# Side-chain replacements in a nanobody against a Pseudomonas sugar-binding protein

The target was a sugar-binding protein from Pseudomonas, possibly a single domain of it: MQGRLSESINARGEQTHFRYDARGYLIESERPDGRIDRYEVDAAGQLMRYIDPAQKKLQFRYNRSGRVVERLDASG

The starting nanobody, numbered sequentially like the target, was: DVQLVESGGGSVQAGGSLRLSCAASGRAVSDIPMAWFRQAPGKEREFVVAILQLIGSTSYADSVKGRFTISVDNAKDTVYLQMNSLKPEDTAVYYCAANKRMGPFDSGFDYWGLGTQVTVSS

Modelled complex:
Amino acid sequence: MQGRLSESINARGEQTHFRYDARGYLIESERPDGRIDRYEVDAAGQLMRYIDPAQKKLQFRYNRSGRVVERLDASG
Amino acid sequence: DVQLVESGGGSVQAGGSLRLSCAASGRAVSDIPMAWFRQAPGKEREFVVAILQLIGSTSYADSVKGRFTISVDNAKDTVYLQMNSLKPEDTAVYYCAANKRMGPFDSGFDYWGLGTQVTVSS
Repeated sequence: MQGRLSESINARGEQTHFRYDARGYLIESERPDGRIDRYEVDAAGQLMRYIDPAQKKLQFRYNRSGRVVERLDASG
Repeated sequence: DVQLVESGGGSVQAGGSLRLSCAASGRAVSDIPMAWFRQAPGKEREFVVAILQLIGSTSYADSVKGRFTISVDNAKDTVYLQMNSLKPEDTAVYYCAANKRMGPFDSGFDYWGLGTQVTVSS
């Protein structure tokens, strides 16, 4: 079960839809053209993995200070 | 625990340019959502632009597209707003905002600066 939904509407009336998990962190956005961004977050809400509409993936790791210490993209 | 300090505001004639700065501490600006908002007298605060560098995402309000550009100096943990072709309706207090966590990019920010005044005269 996904968390709450919300939306943003630009000046042309085009909607982007946002989905959140039970913790309140963003996990998905649907662009006006129907394309999907997906977000995986850690317990603190920091972005661990992003999946773009073409299914390309970026992964991130953080140190205790909250700084990114590792970044991996789909090509390595 | 994120602290934000804006600077660079001032007065300029219509058609002019200004560059705002937002110095951040507590977190790397490269790693968290950052945004600019503005509030004109008698109006509600409105979204201007947001950036999340980790994924290369930048989103501008329609009213500023093509005129405003957000950029970042990661070594200084500073976010900039370059405002070109300024109009009287751009007159507002401009606020820098940040989150430590993923949320909507155009709302729901937890950390705010005190703002910097921009005045555009005709």

All structures and binding outcomes here were computed, and none was measured.

## L52F + M102P

With L52F + M102P, predicted affinity rose, making this the best design so far. In CDR2, Phe52 packed against the target's Leu47, which Leu52 had only grazed. In CDR3, Pro102 kept methionine's contacts with target Tyr39, Val41 and Leu47, but lost those with Leu26 and Gly45, including backbone hydrogen bonds. Fuller hydrophobic packing or a stiffer loop may have compensated.

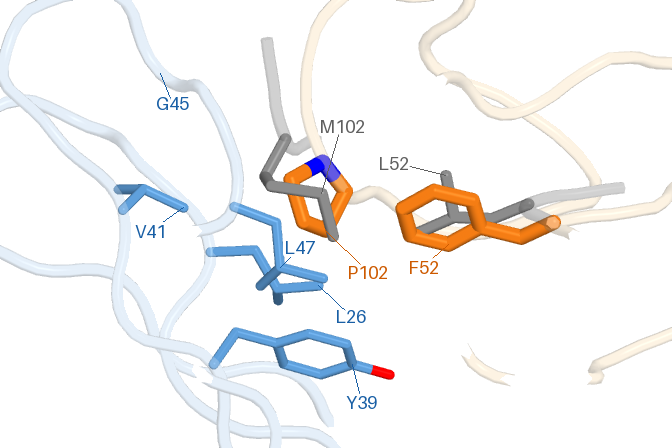
L52F + M102P near Tyr39, Val41 and Leu47, with old side chains gray, new ones orange and target residues blue. Only one of the repeated predictions is pictured each time, with dashes for its possible hydrogen bonds; the text goes by what most predictions agree on, which may be fewer bonds.

## F52W + L54G

Computed binding went down sharply for F52W + L54G, and no reliable pose emerged. Phe52 had rested on the target's Leu47, and Leu54 on its Phe60 and Val68. Tryptophan adds bulk while glycine removes a hydrophobic side chain, so either could have disturbed CDR2.

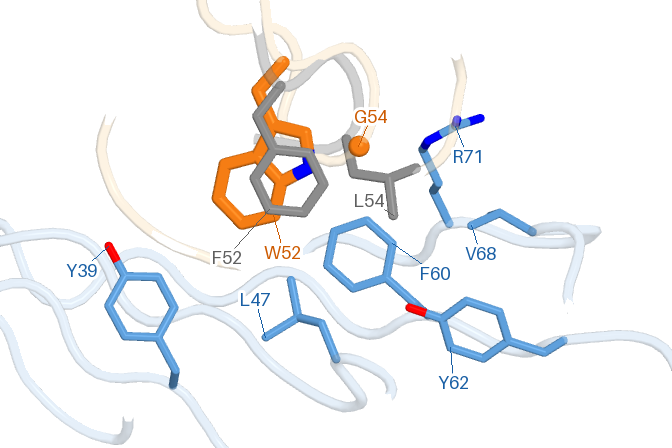
F52W + L54G with target Leu47, Phe60 and Val68.

## D31Y

The D31Y candidate came out far behind in the prediction. In CDR1, Asp31 had packed on target Val68 and hydrogen-bonded to its backbone. Tyrosine lay against target Leu58 and Phe60 instead, and the pose shifted, costing the binder's Leu54 its Val68 contact. The short, polar aspartate probably helped position the nanobody.

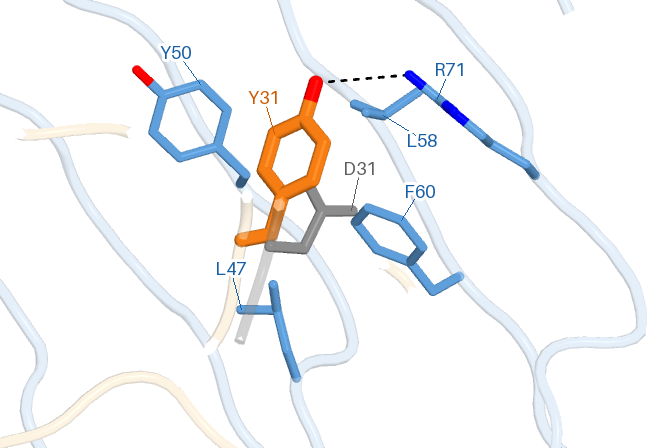
D31Y near target Leu58 and Phe60, with the old binder overlaid on the new pose.

## L54N

L54N was predicted to bind far worse, and its placement was uncertain. Asparagine is close to leucine in size but polar, which likely made it a poor partner for the target's hydrophobic Phe60 and Val68.

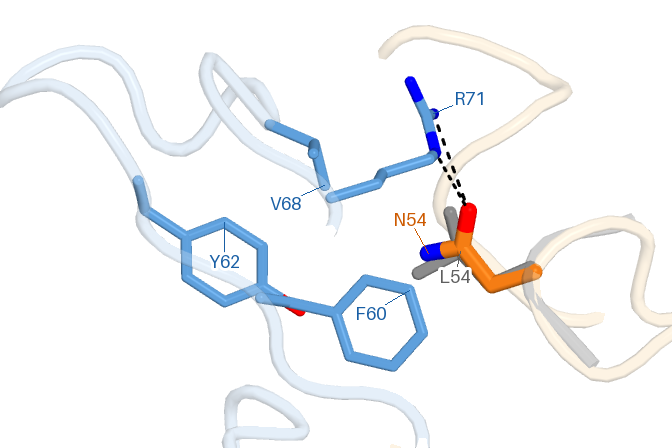
L54N beside target Phe60 and Val68.

## P102L + D106N

Predicted affinity fell steeply with P102L + D106N, leaving no dependable pose. Pro102 had sat against target Tyr39, Val41 and Leu47, whereas Asp106 only brushed target Leu5 and Ser8. Leucine is also hydrophobic, so proline's shape or rigidity may have mattered, though the accompanying loss of charge was not tested separately.

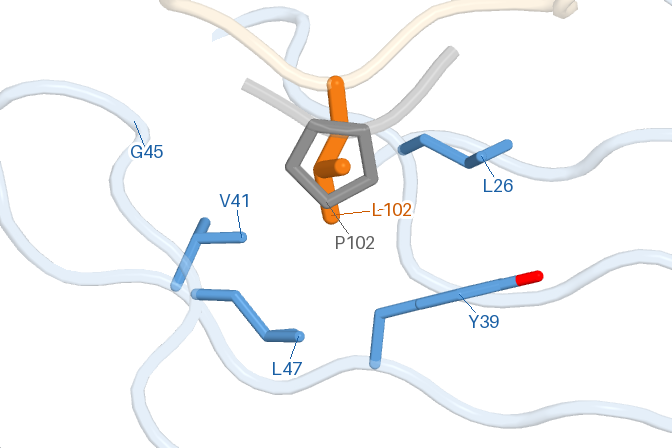
P102L among target Tyr39, Val41 and Leu47.

## D106Y

D106Y left computed binding about level and was not kept. Tyrosine turned aspartate's marginal contacts into packing on target Leu5 and Ser8, with a hydrogen bond to Ser8. Extra contact alone was evidently not enough.

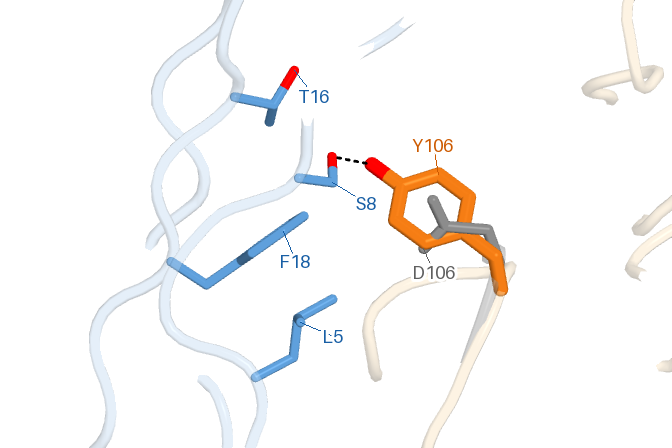
D106Y next to target Leu5 and Ser8.

## S107R

S107R came out ahead in the prediction and became the best design so far. Ser107 in CDR3 had scarcely reached target Leu5. Arginine hydrogen-bonded to target Ser6, Ser8 and the backbone of Glu7, and the binder's Asp106 also bonded to Ser8. A long hydrogen-bond donor plausibly suited this polar stretch, although the binder's Pro104 lost its contact with Leu5.

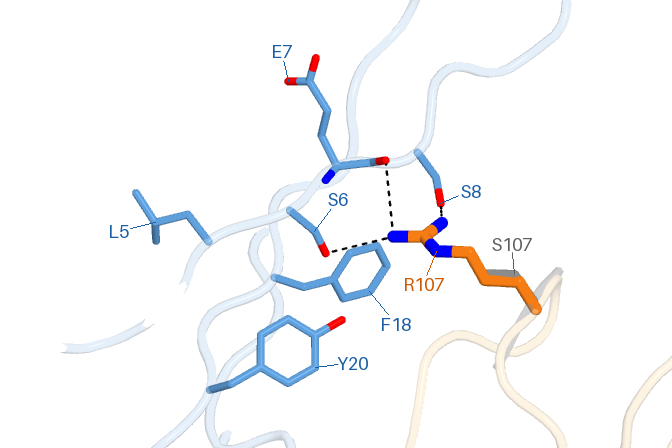
S107R with target Ser6, Glu7 and Ser8.

## L54I

For L54I, computed binding went down a long way. Isoleucine still touched target Phe60 but no longer Val68. Two links also disappeared: a salt bridge from binder Asp31 to target Arg71, and the bond from binder Arg107 to target Ser8. Since isoleucine branches closer to the backbone than leucine, this site seemed to select for shape as well as hydrophobicity.

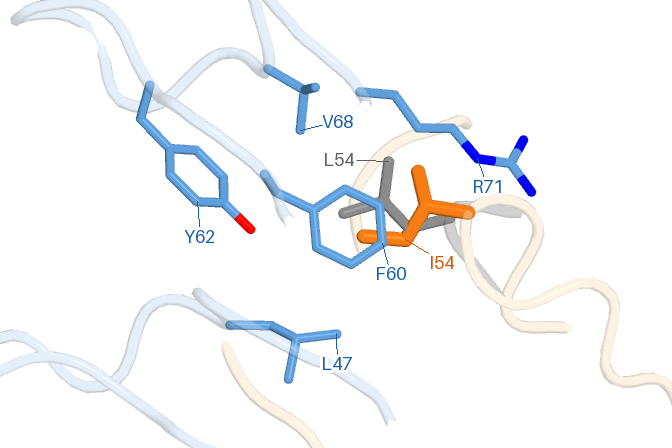
L54I with target Phe60, Val68 and Arg71.

## R101K + P102R

The R101K + P102R candidate was predicted to bind much worse and had no trustworthy pose. Arg101 had packed on target Tyr25 and Gly45. Lysine preserved its charge, so the likelier problem was the long, charged arginine where Pro102 had met the target's largely nonpolar Tyr39, Val41 and Leu47.

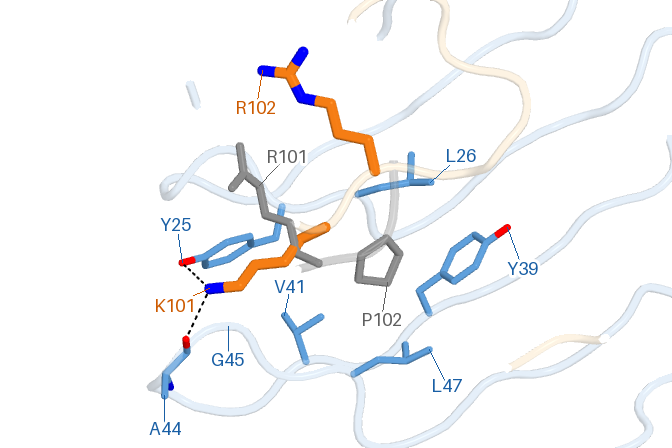
R101K + P102R near target Tyr25, Tyr39, Val41 and Leu47.

## A28P

Predicted affinity fell with A28P. Proline in CDR1 packed on target Arg67, which alanine had hardly touched, but the neighboring binder residue Arg27 lost its contact with target Gly66. A bulkier residue may have fitted this part of the loop less well.

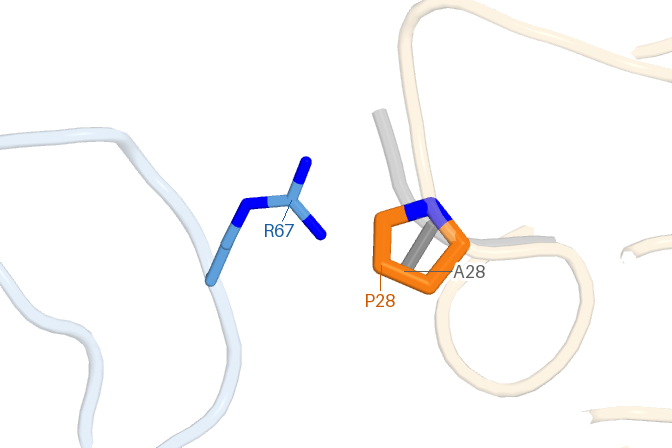
A28P beside target Arg67.

## D106S

D106S finished far behind in the prediction. Aspartate's hydrogen bond to target Ser8 vanished, and serine made no lasting contact. The binder's Arg27, Asp31 and Arg107 also lost links to target Gly66, Arg71 and Ser6, respectively. The local contacts did not explain why the effect spread so widely.

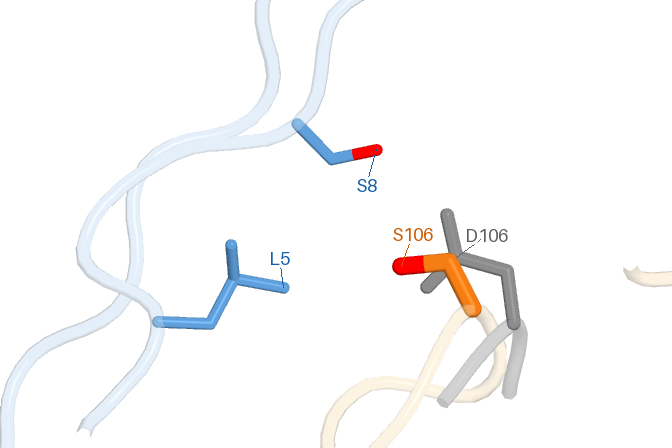
D106S with target Leu5 and Ser8.

## R27Q + D31W

Computed binding dropped heavily for R27Q + D31W, which could not be placed reliably. Arg27 had rested on target Gly66, while Asp31 had engaged target Val68 and Arg71. Tryptophan cannot form aspartate's salt bridge, and the result echoed D31Y, though glutamine may have contributed.

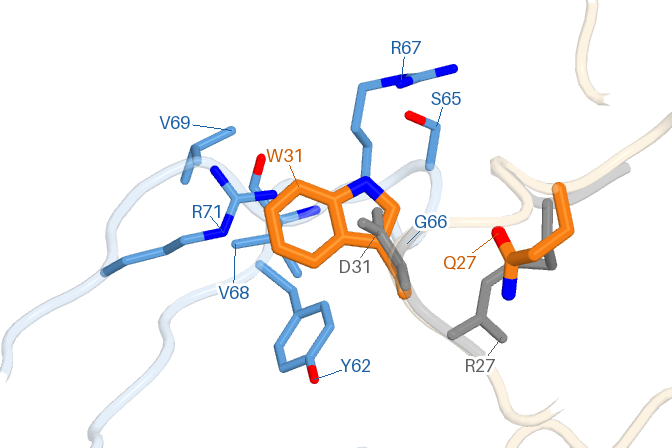
R27Q + D31W overlaid on the earlier design's pose, near target Gly66, Val68 and Arg71.

## K100I + R101A

K100I + R101A was predicted to bind better and took over as the best design so far. In CDR3, Ile100 packed on target Gln46, which lysine had only skimmed. Ala101 kept arginine's contacts with target Tyr25 and Gly45, so these needed no long side chain. Compact nonpolar residues may have suited this uncharged surface, but neither replacement was tested alone.

The gain came despite losing the salt bridge from binder Asp31 to target Arg71, and the hydrogen bonds from binder Asp106 and Arg107 to target Ser8 and Ser6.

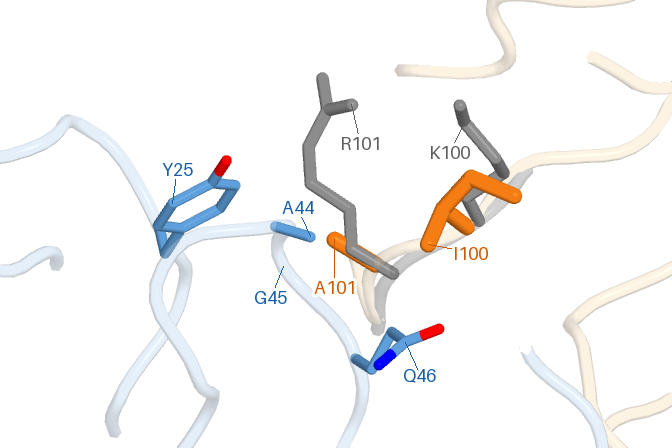
K100I + R101A with target Tyr25, Gly45 and Gln46.

## A28I

The A28I candidate came out behind in the prediction. Like proline, isoleucine packed on target Arg67. The binder's Asp31 and Asp62 also regained contacts with target Arg71 and Ala11. These gains did not explain the decline, but both larger residues tried at position 28 had fared worse than alanine.

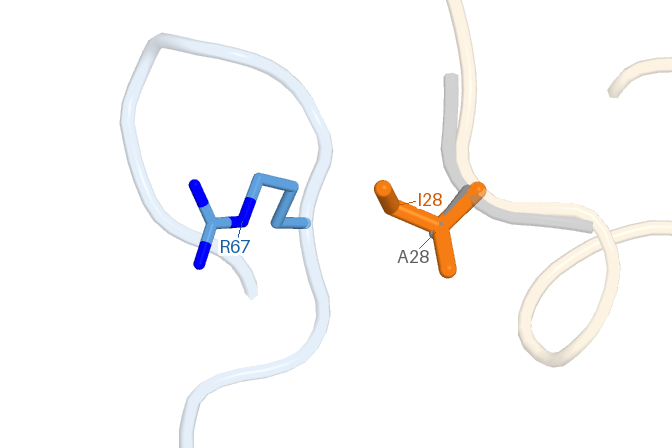
A28I against target Arg67.

## F52W + G103A

With F52W + G103A, predicted affinity fell. Trp52 kept the contact with target Leu47 and added Tyr39, while the binder's Pro102 lost Leu47 and gained Leu26. Ala103, like glycine, made only glancing contact with target Leu26. The larger ring may have crowded Pro102, or alanine may have restricted the CDR3 backbone.

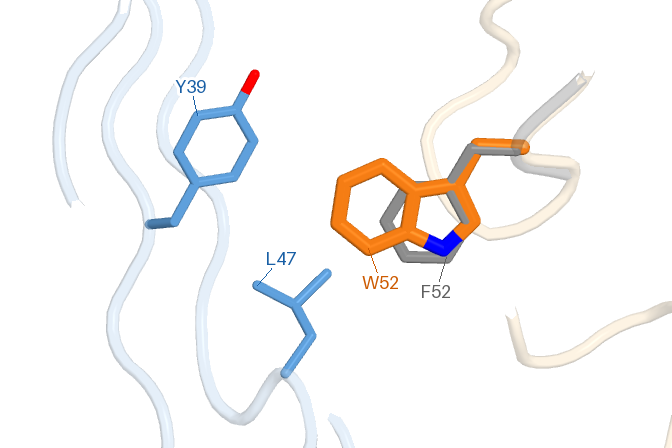
F52W with target Tyr39 and Leu47.

## D31R + D106R

D31R + D106R sent computed binding far down, with no credible pose. Asp31 had been bonded to the backbone of target Val68, whereas Asp106 lay just within reach of target Ser8. Both charges were reversed. Arginine at 31 may have been too large or repelled by the target's Arg71, but its share of the loss was unknown.

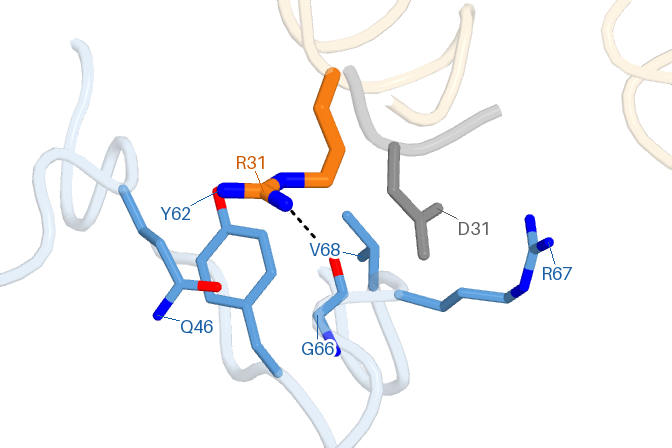
D31R near target Arg67 and Val68.

## D106N + R107K

Predicted affinity held about steady for D106N + R107K, and the pair was not adopted. Asn106 grazed target Ser8 as aspartate had. Arg107 by then had no persistent target contact, and lysine merely brushed target Glu7. Similar residues seemed acceptable at this loosely engaged edge.

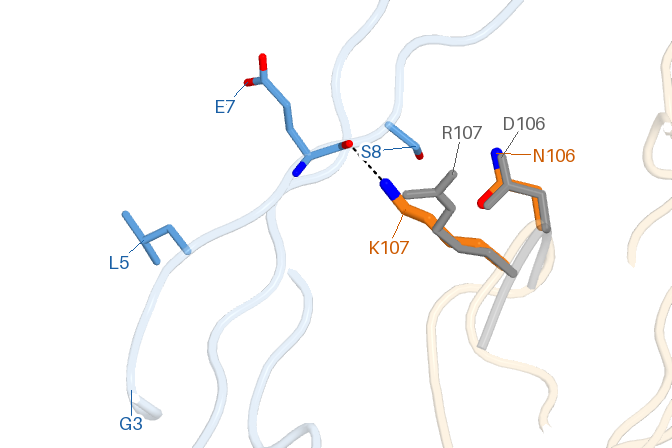
D106N + R107K near target Glu7 and Ser8.

## The final design and what the target wants

The best design overall carried L52F, K100I, R101A, M102P and S107R. It was predicted to bind far better than the starting nanobody, with moderate confidence in the modelled interface.

Its sequence was: DVQLVESGGGSVQAGGSLRLSCAASGRAVSDIPMAWFRQAPGKEREFVVAIFQLIGSTSYADSVKGRFTISVDNAKDTVYLQMNSLKPEDTAVYYCAANIAPGPFDRGFDYWGLGTQVTVSS

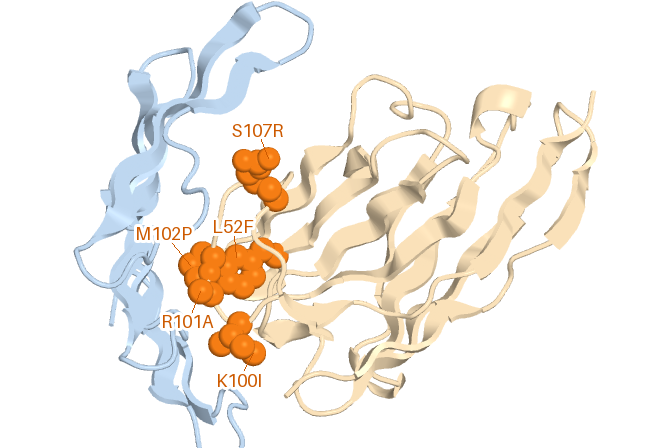
The whole final complex, with the target pale blue, the binder pale orange and side chains that differ from the start as orange spheres.

The predictions favored hydrophobic side chains of particular shapes on two target patches. Phe52 and Pro102 together covered the patch formed by Tyr39, Val41 and Leu47. Leu54 fitted the other, Phe60 and Val68, where even isoleucine failed as a substitute. Ile55 on target Tyr50 and Pro104 on target Phe18 added packing but were never varied.

Around these patches, the predictions favored aspartate at binder position 31 for the backbone of target Val68, a small alanine at 28, and the nonpolar pair Ile100 and Ala101 against target Gln46, Tyr25 and Gly45. Arginine at 107 helped when introduced, although its hydrogen bonds did not persist.

The predictions disfavored large residues at 31, any tested departure from Leu54, bulk at 28 and serine at 106. Candidates that replaced Pro102 or put tryptophan at 52 also fell behind, always alongside a second replacement. Additional contacts did not by themselves improve predicted binding, so the safer course was to preserve the fit on the hydrophobic patches and the Asp31 hydrogen bond.